Interviewer: The target is a TraR/DksA family transcriptional regulator from Bacteroidota.

Target sequence: MKKTTDEIRLKVVAEIEKTEKTITKLEELSKPVTSTDAIGHVSRMNSINNDTVLAIPLNNAKIKLASLNKVMAQIGTDDFGKCLKCHKPIALGRILFRPQSLLCIKCAK

Starting binder: NEFFEEYEEILRDIENDPDGDMGIHYKAIKILEKKGKNNSPKIKFFEEQIKDEKKKIKELKKYFEELSQ

Modelled complex:
């Protein structure tokens, strides 16, 4: 348990750092060439197309970071590794390869 | 058998979720290419994200191979 918990902690820390860098890069790529208001008010169709290309990945990265921070807070507690919905154990492989996981595969669907 | 079932569930979760990282990045590239934005820093960013996800899938396969002998 302790050895596996330490491995998971390292993966969560590394994934937090990677996700923070991803958010920073997506925000930099999302900067308007002109005014943000001009882009937002020029056309909803143009805004939807351009914003969706970066907006969805950016939003998903922010959600992932929030989940990673919650997992980090749970490491070392009795709640760690348990699905938030059904409270059953989350499969170890799922935790190792998706360290942000707060739900088991069944509940995440 | 248990290892393969877990592997398939994780792989399916990564590869087949249209809102997952890989699917979103492929969609973003297709949108940018359709608009004629070749060599865009945005396309390069998404290509690197896809490369990283493929690396994670390769590591997952190795992990399960080591467990299964």
């Amino acid at each position: 348990m302790k050895k596996t918990t330490d491995e998971i902690r390292l993966k969560v820390v590394a994934e937090i750092e990677k996700t923070e860098k991803t958010i920073t890069k997506l925000e930099e790529l999302s900067k308007p060439v002109t005014s943000t208001d001009a882009i937002g008010h020029v056309s909803r169709m143009n805004s939807i197309n351009n914003d969706t290309v970066l907006a969805i990945p950016l939003n998903n990265a922010k959600i992932k970071l929030a989940s990673l921070n919650k997992v980090m807070a749970q490491i070392g507690t009795d709640d760690f590794g348990k699905c938030l919905k059904c409270h059953k154990p989350i499969a170890l492989g799922r935790i190792l390869f998706r360290p942000q996981s707060l739900l088991c595969i069944k509940c995440a669907k | 058998n248990e290892f393969f079932e877990e592997y398939e569930e994780i792989l399916r979760d990564i590869e087949n979720d249209p809102d997952g990282d890989m699917g979103i990045h492929y969609k973003a590239i297709k949108i940018l290419e359709k608009k004629g934005k070749n060599n865009s820093p945005k396309i390069k960013f998404f290509e690197e994200q896809i490369k990283d996800e493929k690396k994670k899938i390769k590591e997952l396969k190795k992990y399960f191979e080591e467990l299964s002998q």

Designer: Every structure and binding outcome here is predicted, not measured.

Interviewer: What happens on changing the binder's phenylalanine 45 to aspartate and leucine 60 to arginine?

Designer: Phe45 rests against target Lys25, Leu26 and Leu29, and Leu60 against target Phe97. The mutant is computed to be unfavorable. No reliable pose emerges, probably because charges suit these greasy patches poorly.

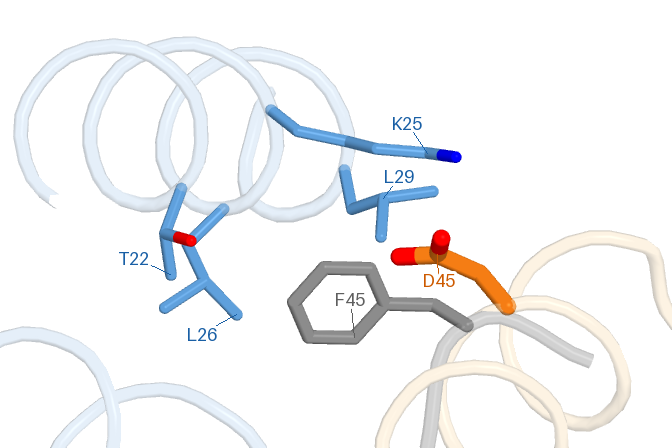
Phenylalanine 45 to aspartate on the earlier pose, old side chain gray, new orange, and target Thr22, Lys25, Leu26 and Leu29 blue. These views use one predicted model apiece and draw its polar contacts as dashes; the discussion ignores those that don't recur across predictions.

Interviewer: And glutamate 6 to glutamine with glutamate 9 to isoleucine?

Designer: Glu6 touches target Ala91 and hydrogen-bonds to Gly93's backbone; Glu9 meets target Ile105. The predicted effect is neutral. Gln6 only grazes the target and Ile9 loses steady contact, suggesting neither glutamate is essential.

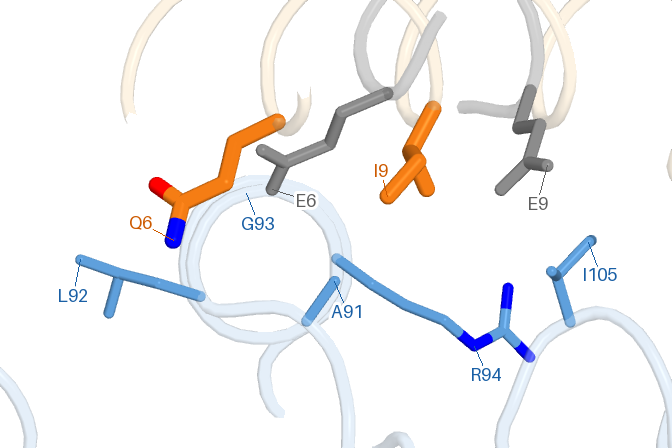
Glutamate 6 to glutamine and glutamate 9 to isoleucine, near target Ala91, Gly93 and Ile105.

Interviewer: Leucine 32 to methionine, glutamine 49 to asparagine and lysine 56 to tyrosine?

Designer: Leu32 contacts target Val53, Gln49 grazes target Thr22, and Lys56 pairs with target Glu15. The predicted effect is negative. Placement becomes uncertain, perhaps partly because tyrosine cannot keep that salt bridge.

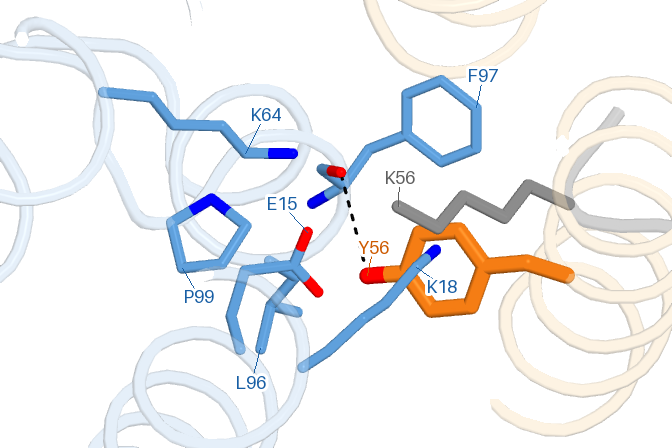
Lysine 56 to tyrosine, near target Glu15, Lys18 and Lys64.

Interviewer: What about glutamate 6 to aspartate and proline 41 to arginine?

Designer: Glu6 meets target Ala91 and Gly93; Pro41 brushes target Leu29. The mutant is computed to be roughly neutral. Asp6 loses the backbone hydrogen bond while Arg41 settles against Leu29, possibly compensating.

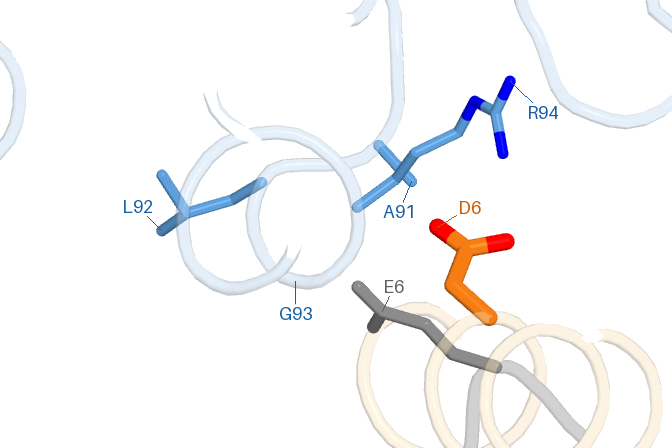
Glutamate 6 to aspartate, near target Ala91 and Gly93.

Interviewer: Isoleucine 10 to phenylalanine, alanine 28 to arginine and phenylalanine 46 to threonine?

Designer: On the target, Ile10 touches Gly93 and Arg94, Ala28 grazes Val53, and Phe46 covers Val53, Leu54 and Pro57. The predicted effect is strongly negative, with no dependable pose. Lost hydrophobic cover may contribute.

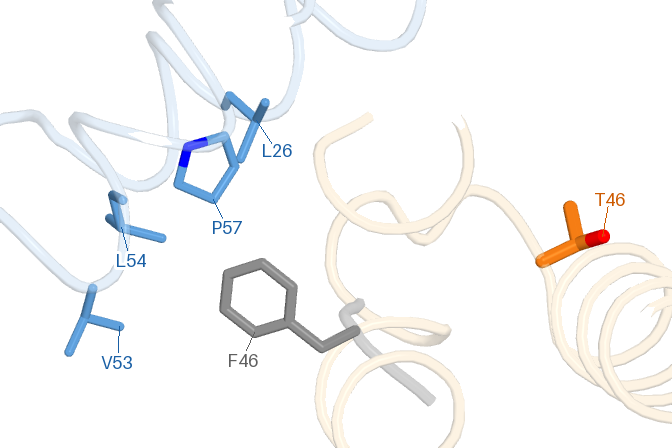
Phenylalanine 46 to threonine on the earlier pose, near target Val53, Leu54 and Pro57.

Interviewer: Phenylalanine 46 to tyrosine, with aspartate 52 to glutamate?

Designer: Phe46 occupies that same patch, and Asp52 just reaches target Lys18. This pair is computed to be unfavorable. The pose is unresolved; a hydroxyl may fit badly among nonpolar side chains.

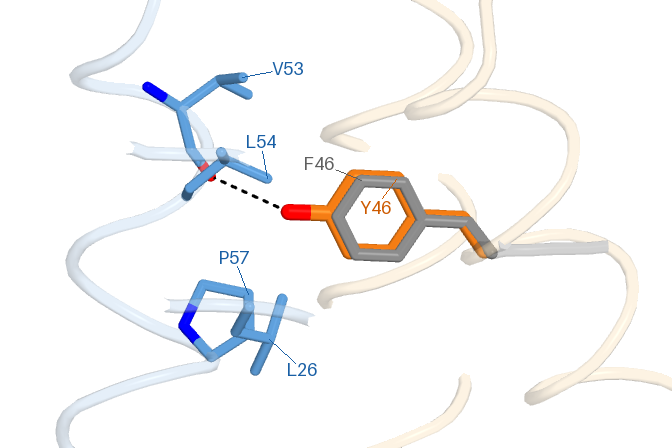
Phenylalanine 46 to tyrosine, near target Leu26, Leu54 and Pro57.

Interviewer: How do glutamate 9 to alanine, isoleucine 24 to valine and asparagine 38 to glycine fare?

Designer: Glu9 meets target Ile105, Ile24 meets target Ile56 and Pro57, and loop residue Asn38 has no lasting contact. The predicted effect is strongly positive, making this the parent sequence. Ala9 keeps Ile105, Val24 keeps Pro57, and binder Asp21 gains a salt bridge to target Arg98. Smaller side chains may seat the binder better, though no substitution can be credited alone.

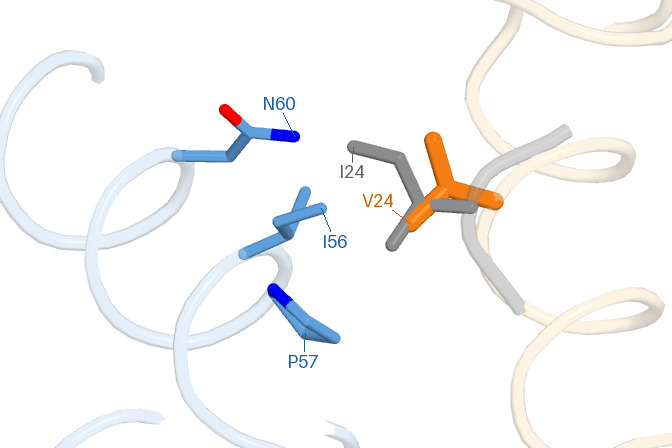
Isoleucine 24 to valine, near target Ile56 and Pro57.

Interviewer: Aspartate 21 to arginine, phenylalanine 46 to aspartate and tyrosine 63 to phenylalanine?

Designer: Their target partners are Arg98 for Asp21; Leu26, Leu54 and Pro57 for Phe46; and Gly93, Leu96 and Phe97 for Tyr63. The combination is computed to be very unfavorable. It has no trustworthy pose, plausibly reflecting repulsion from Arg98 and a charge in the hydrophobic patch.

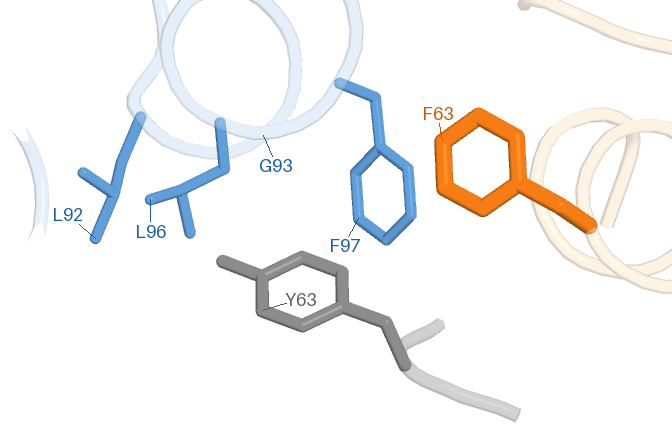
Tyrosine 63 to phenylalanine on the earlier pose, near target Gly93, Leu96 and Phe97.

Interviewer: Glutamate 6 to aspartate, alanine 28 to valine and phenylalanine 46 to tryptophan?

Designer: Glu6 touches target Ala91 and Ile105, Ala28 brushes target Val53, and Phe46 fills its patch. The predicted effect is sharply negative. The pose shifts, Trp46 lands on target Thr22, Lys25 and Leu26, and salt bridges to target Arg94 and Arg98 break. Tryptophan may be too bulky.

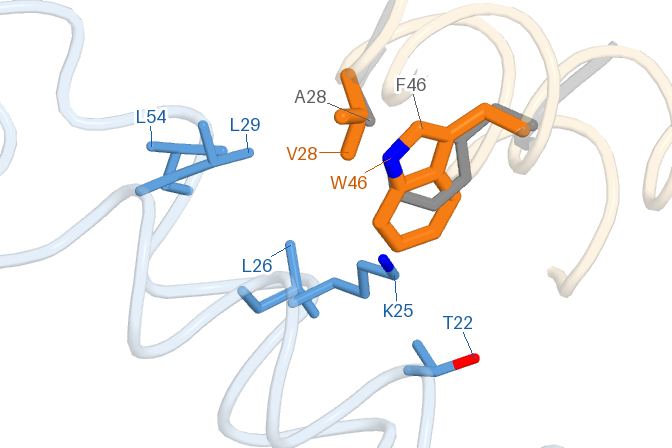
Phenylalanine 46 to tryptophan and alanine 28 to valine, with the old binder on the new pose, near target Thr22, Leu26 and Leu54.

Interviewer: Aspartate 13 to glutamate, phenylalanine 46 to glutamine and glutamine 49 to threonine?

Designer: Asp13 bridges target Arg94 and Arg98, Phe46 lies on the target's Leu54 patch, and Gln49 skims target Thr22. This is computed to be highly unfavorable. The binder cannot be placed reliably, and polarity at 46 is again a suspect.

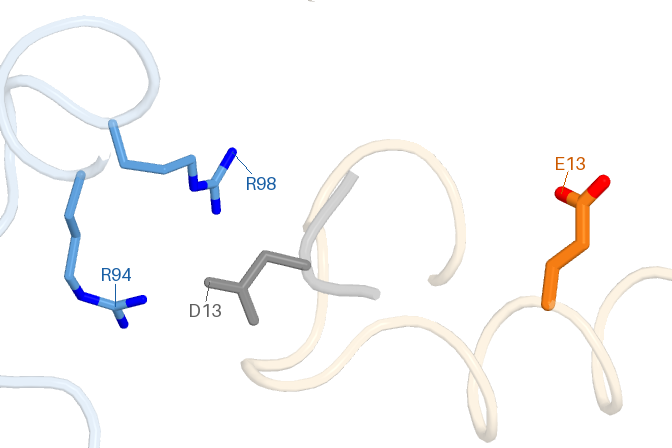
Aspartate 13 to glutamate on the earlier pose, near target Arg94 and Arg98.

Interviewer: What of aspartate 17 to serine, aspartate 19 to threonine and lysine 35 to arginine?

Designer: Both loop aspartates lack steady contacts; Lys35 hydrogen-bonds to target Asn49's backbone. The predicted effect is positive, and all three enter the parent sequence. The loop residues stay free, Arg35 brushes target Asp51 and Val53, and binder Lys42 gains a possibly helpful salt bridge to Asp51.

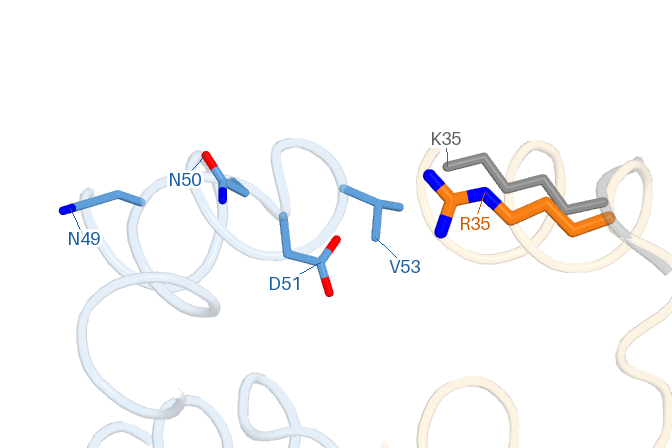
Lysine 35 to arginine, near target Asn49, Asp51 and Val53.

Interviewer: Leucine 32 to phenylalanine, arginine 35 to lysine and tyrosine 63 to arginine?

Designer: Leu32 touches target Val53, Arg35 grazes it and Asp51, and Tyr63 covers target Gly93, Leu96 and Phe97. Together they are computed to be very unfavorable. Phe32 adds target Leu54, but Lys35 disengages and Arg63 retains only Phe97, so lost aromatic packing may matter.

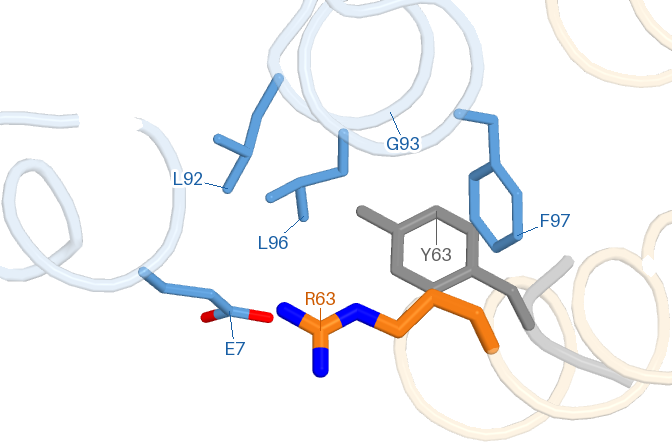
Tyrosine 63 to arginine, near target Gly93, Leu96 and Phe97.

Interviewer: Aspartate 13 to tryptophan with tyrosine 63 to glutamine?

Designer: Asp13 pairs with target Arg94 and Arg98, while Tyr63 covers the target's Phe97 patch. The predicted effect is strongly negative. Trp13 scarcely reaches Arg98 and Gln63 has no stable partner; either loss could contribute.

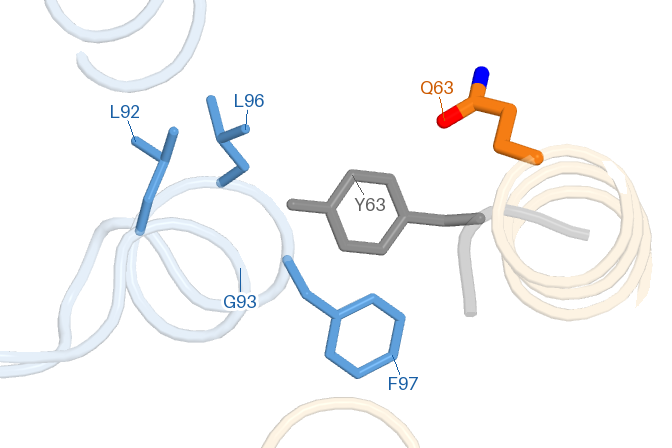
Tyrosine 63 to glutamine, near target Leu96 and Phe97.

Interviewer: And aspartate 13 to tryptophan, aspartate 21 to asparagine and aspartate 52 to serine?

Designer: All form salt bridges to the target: Asp13 with Arg94 and Arg98, Asp21 with Arg98, Asp52 with Lys18. The mutant is computed to be highly unfavorable. Trp13 leans on Arg98, Asn21 disengages, and Ser52 hydrogen-bonds to Lys18, probably a poor exchange for so much charge pairing.

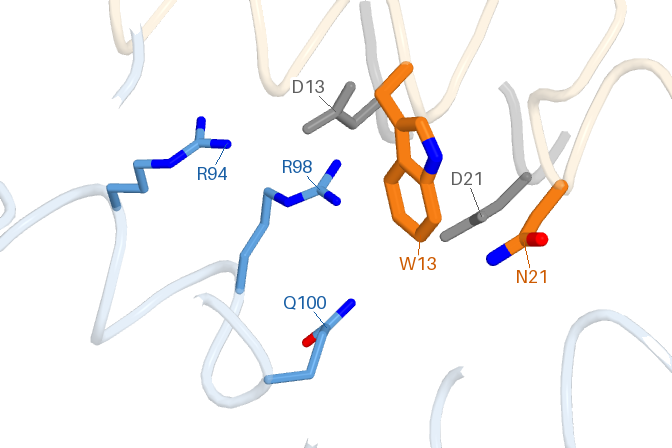
Aspartate 13 to tryptophan and aspartate 21 to asparagine, near target Arg94 and Arg98.

Interviewer: Aspartate 13 to arginine and phenylalanine 46 to leucine?

Designer: Asp13 holds those same arginines; Phe46 contacts target Leu26, Leu54 and Pro57. The pair is computed to be favorable and joins the parent sequence. Leu46 keeps Leu54, while binder His25 picks up Pro57 and binder Phe45 adds target Thr22. Compact, nonpolar leucine may let neighbors settle. Arg13 lies against Arg98 despite their like charges, so its contacts don't explain the gain.

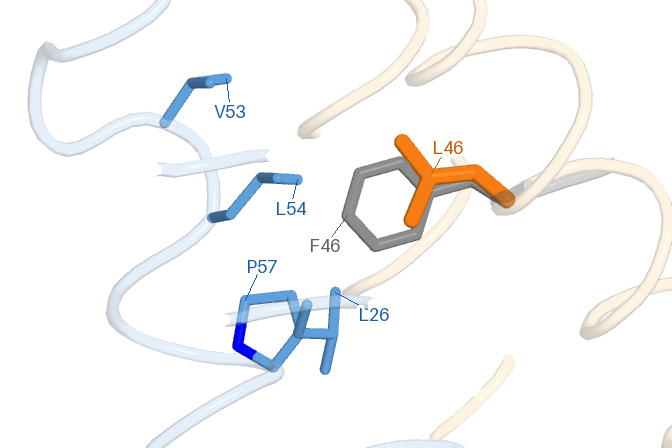
Phenylalanine 46 to leucine, near target Leu26, Leu54 and Pro57.

Interviewer: Isoleucine 31 to lysine and glutamate 59 to aspartate?

Designer: Ile31 sits on target Val53, and Glu59 on target Phe97. The predicted effect is large and negative. Lys31 still meets Val53, but Asp59 loses contact. Aspartate may be too short, and lysine too polar.

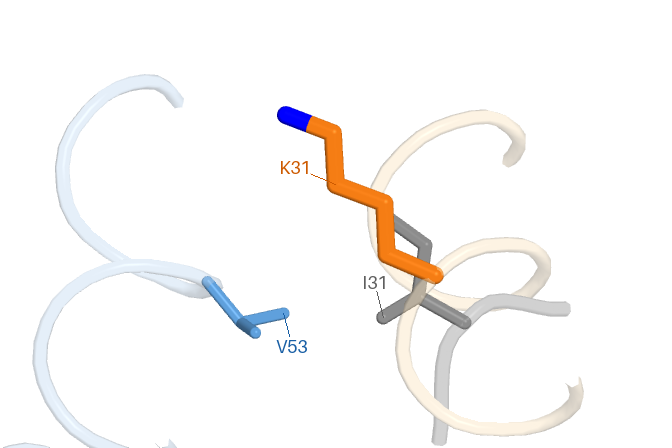
Isoleucine 31 to lysine, near target Val53.

Interviewer: Tyrosine 7 to phenylalanine, isoleucine 10 to valine and glutamate 59 to aspartate?

Designer: Tyr7 has no steady partner, Ile10 touches target Arg94 and Arg98, and Glu59 meets target Phe97. This is computed to be very unfavorable. Phe7 reaches target Gly93 and Val10 trades Arg98 for target Ile105, but Asp59 again disengages, suggesting length matters there.

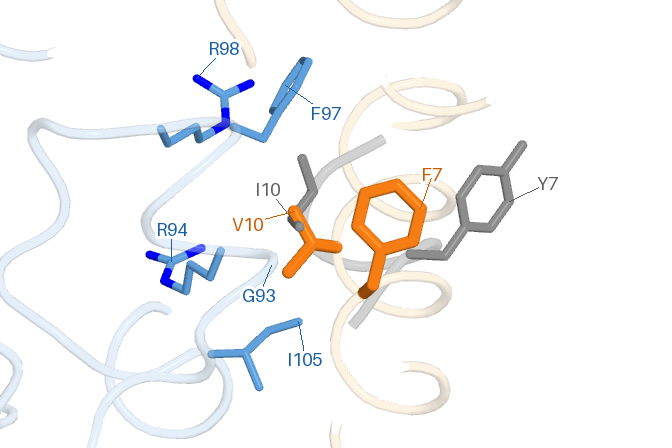
Isoleucine 10 to valine and tyrosine 7 to phenylalanine, near target Gly93, Arg94 and Ile105.

Interviewer: Isoleucine 14 to leucine and glutamine 49 to leucine?

Designer: Ile14 lightly touches target Arg98, as Gln49 does target Thr22. The predicted effect is strongly negative. Leu14 still grazes Arg98 and Leu49 rests on Thr22, while binder Glu6 loses target Arg94 and Ile105. The local contacts offer no clear reason.

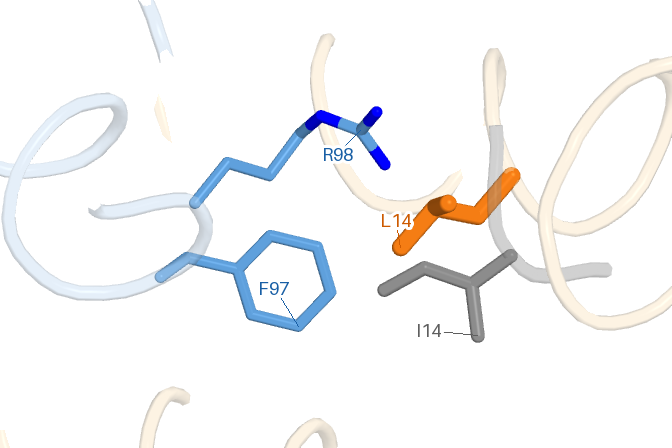
Isoleucine 14 to leucine, near target Phe97 and Arg98.

Interviewer: Which design comes out best?

Designer: The parent sequence carrying Ala9, Arg13, Ser17, Thr19, Val24, Arg35, Gly38 and Leu46. It is computed to be far more favorable than the start, with a confidently predicted interface.

Final binder: NEFFEEYEAILRRIENSPTGDMGVHYKAIKILEKRGKGNSPKIKFLEEQIKDEKKKIKELKKYFEELSQ

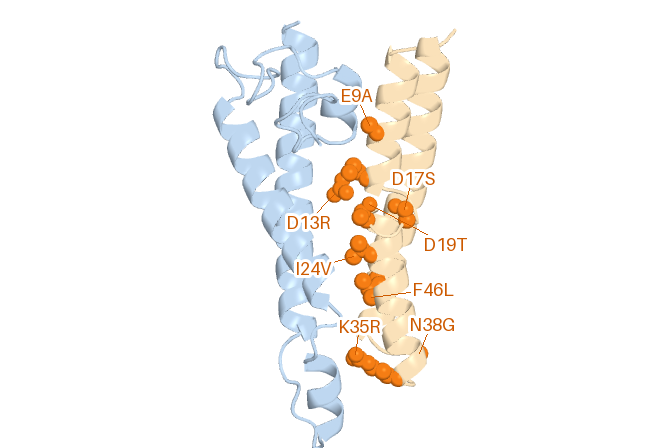
The final complex, target pale blue and binder pale orange, with side chains that differ from the start as orange spheres.

Interviewer: So what does this target want?

Designer: The predictions favor hydrophobic binder side chains on its nonpolar patches: Phe45 on target Leu26 and Leu29, Leu46 on Leu54, Val24 on Ile56 and Pro57, Ile31 and Leu32 on Val53, and Leu60 and Tyr63 on Phe97. Around these, they favor complementary charges: binder Glu6, Asp21 and Asp52 facing target Arg94, Arg98 and Lys18, and binder Arg35 and Lys56 facing target Asp51 and Glu15. Binder position 13 need not be acidic.

Most substitutions come bundled with other suspects, so individual blame is inferred. Still, the predictions argue against charge at binder position 45, polar or oversized residues at 46, shortening Glu59, removing Asp21's charge, and replacing Tyr63 with a flexible polar side chain.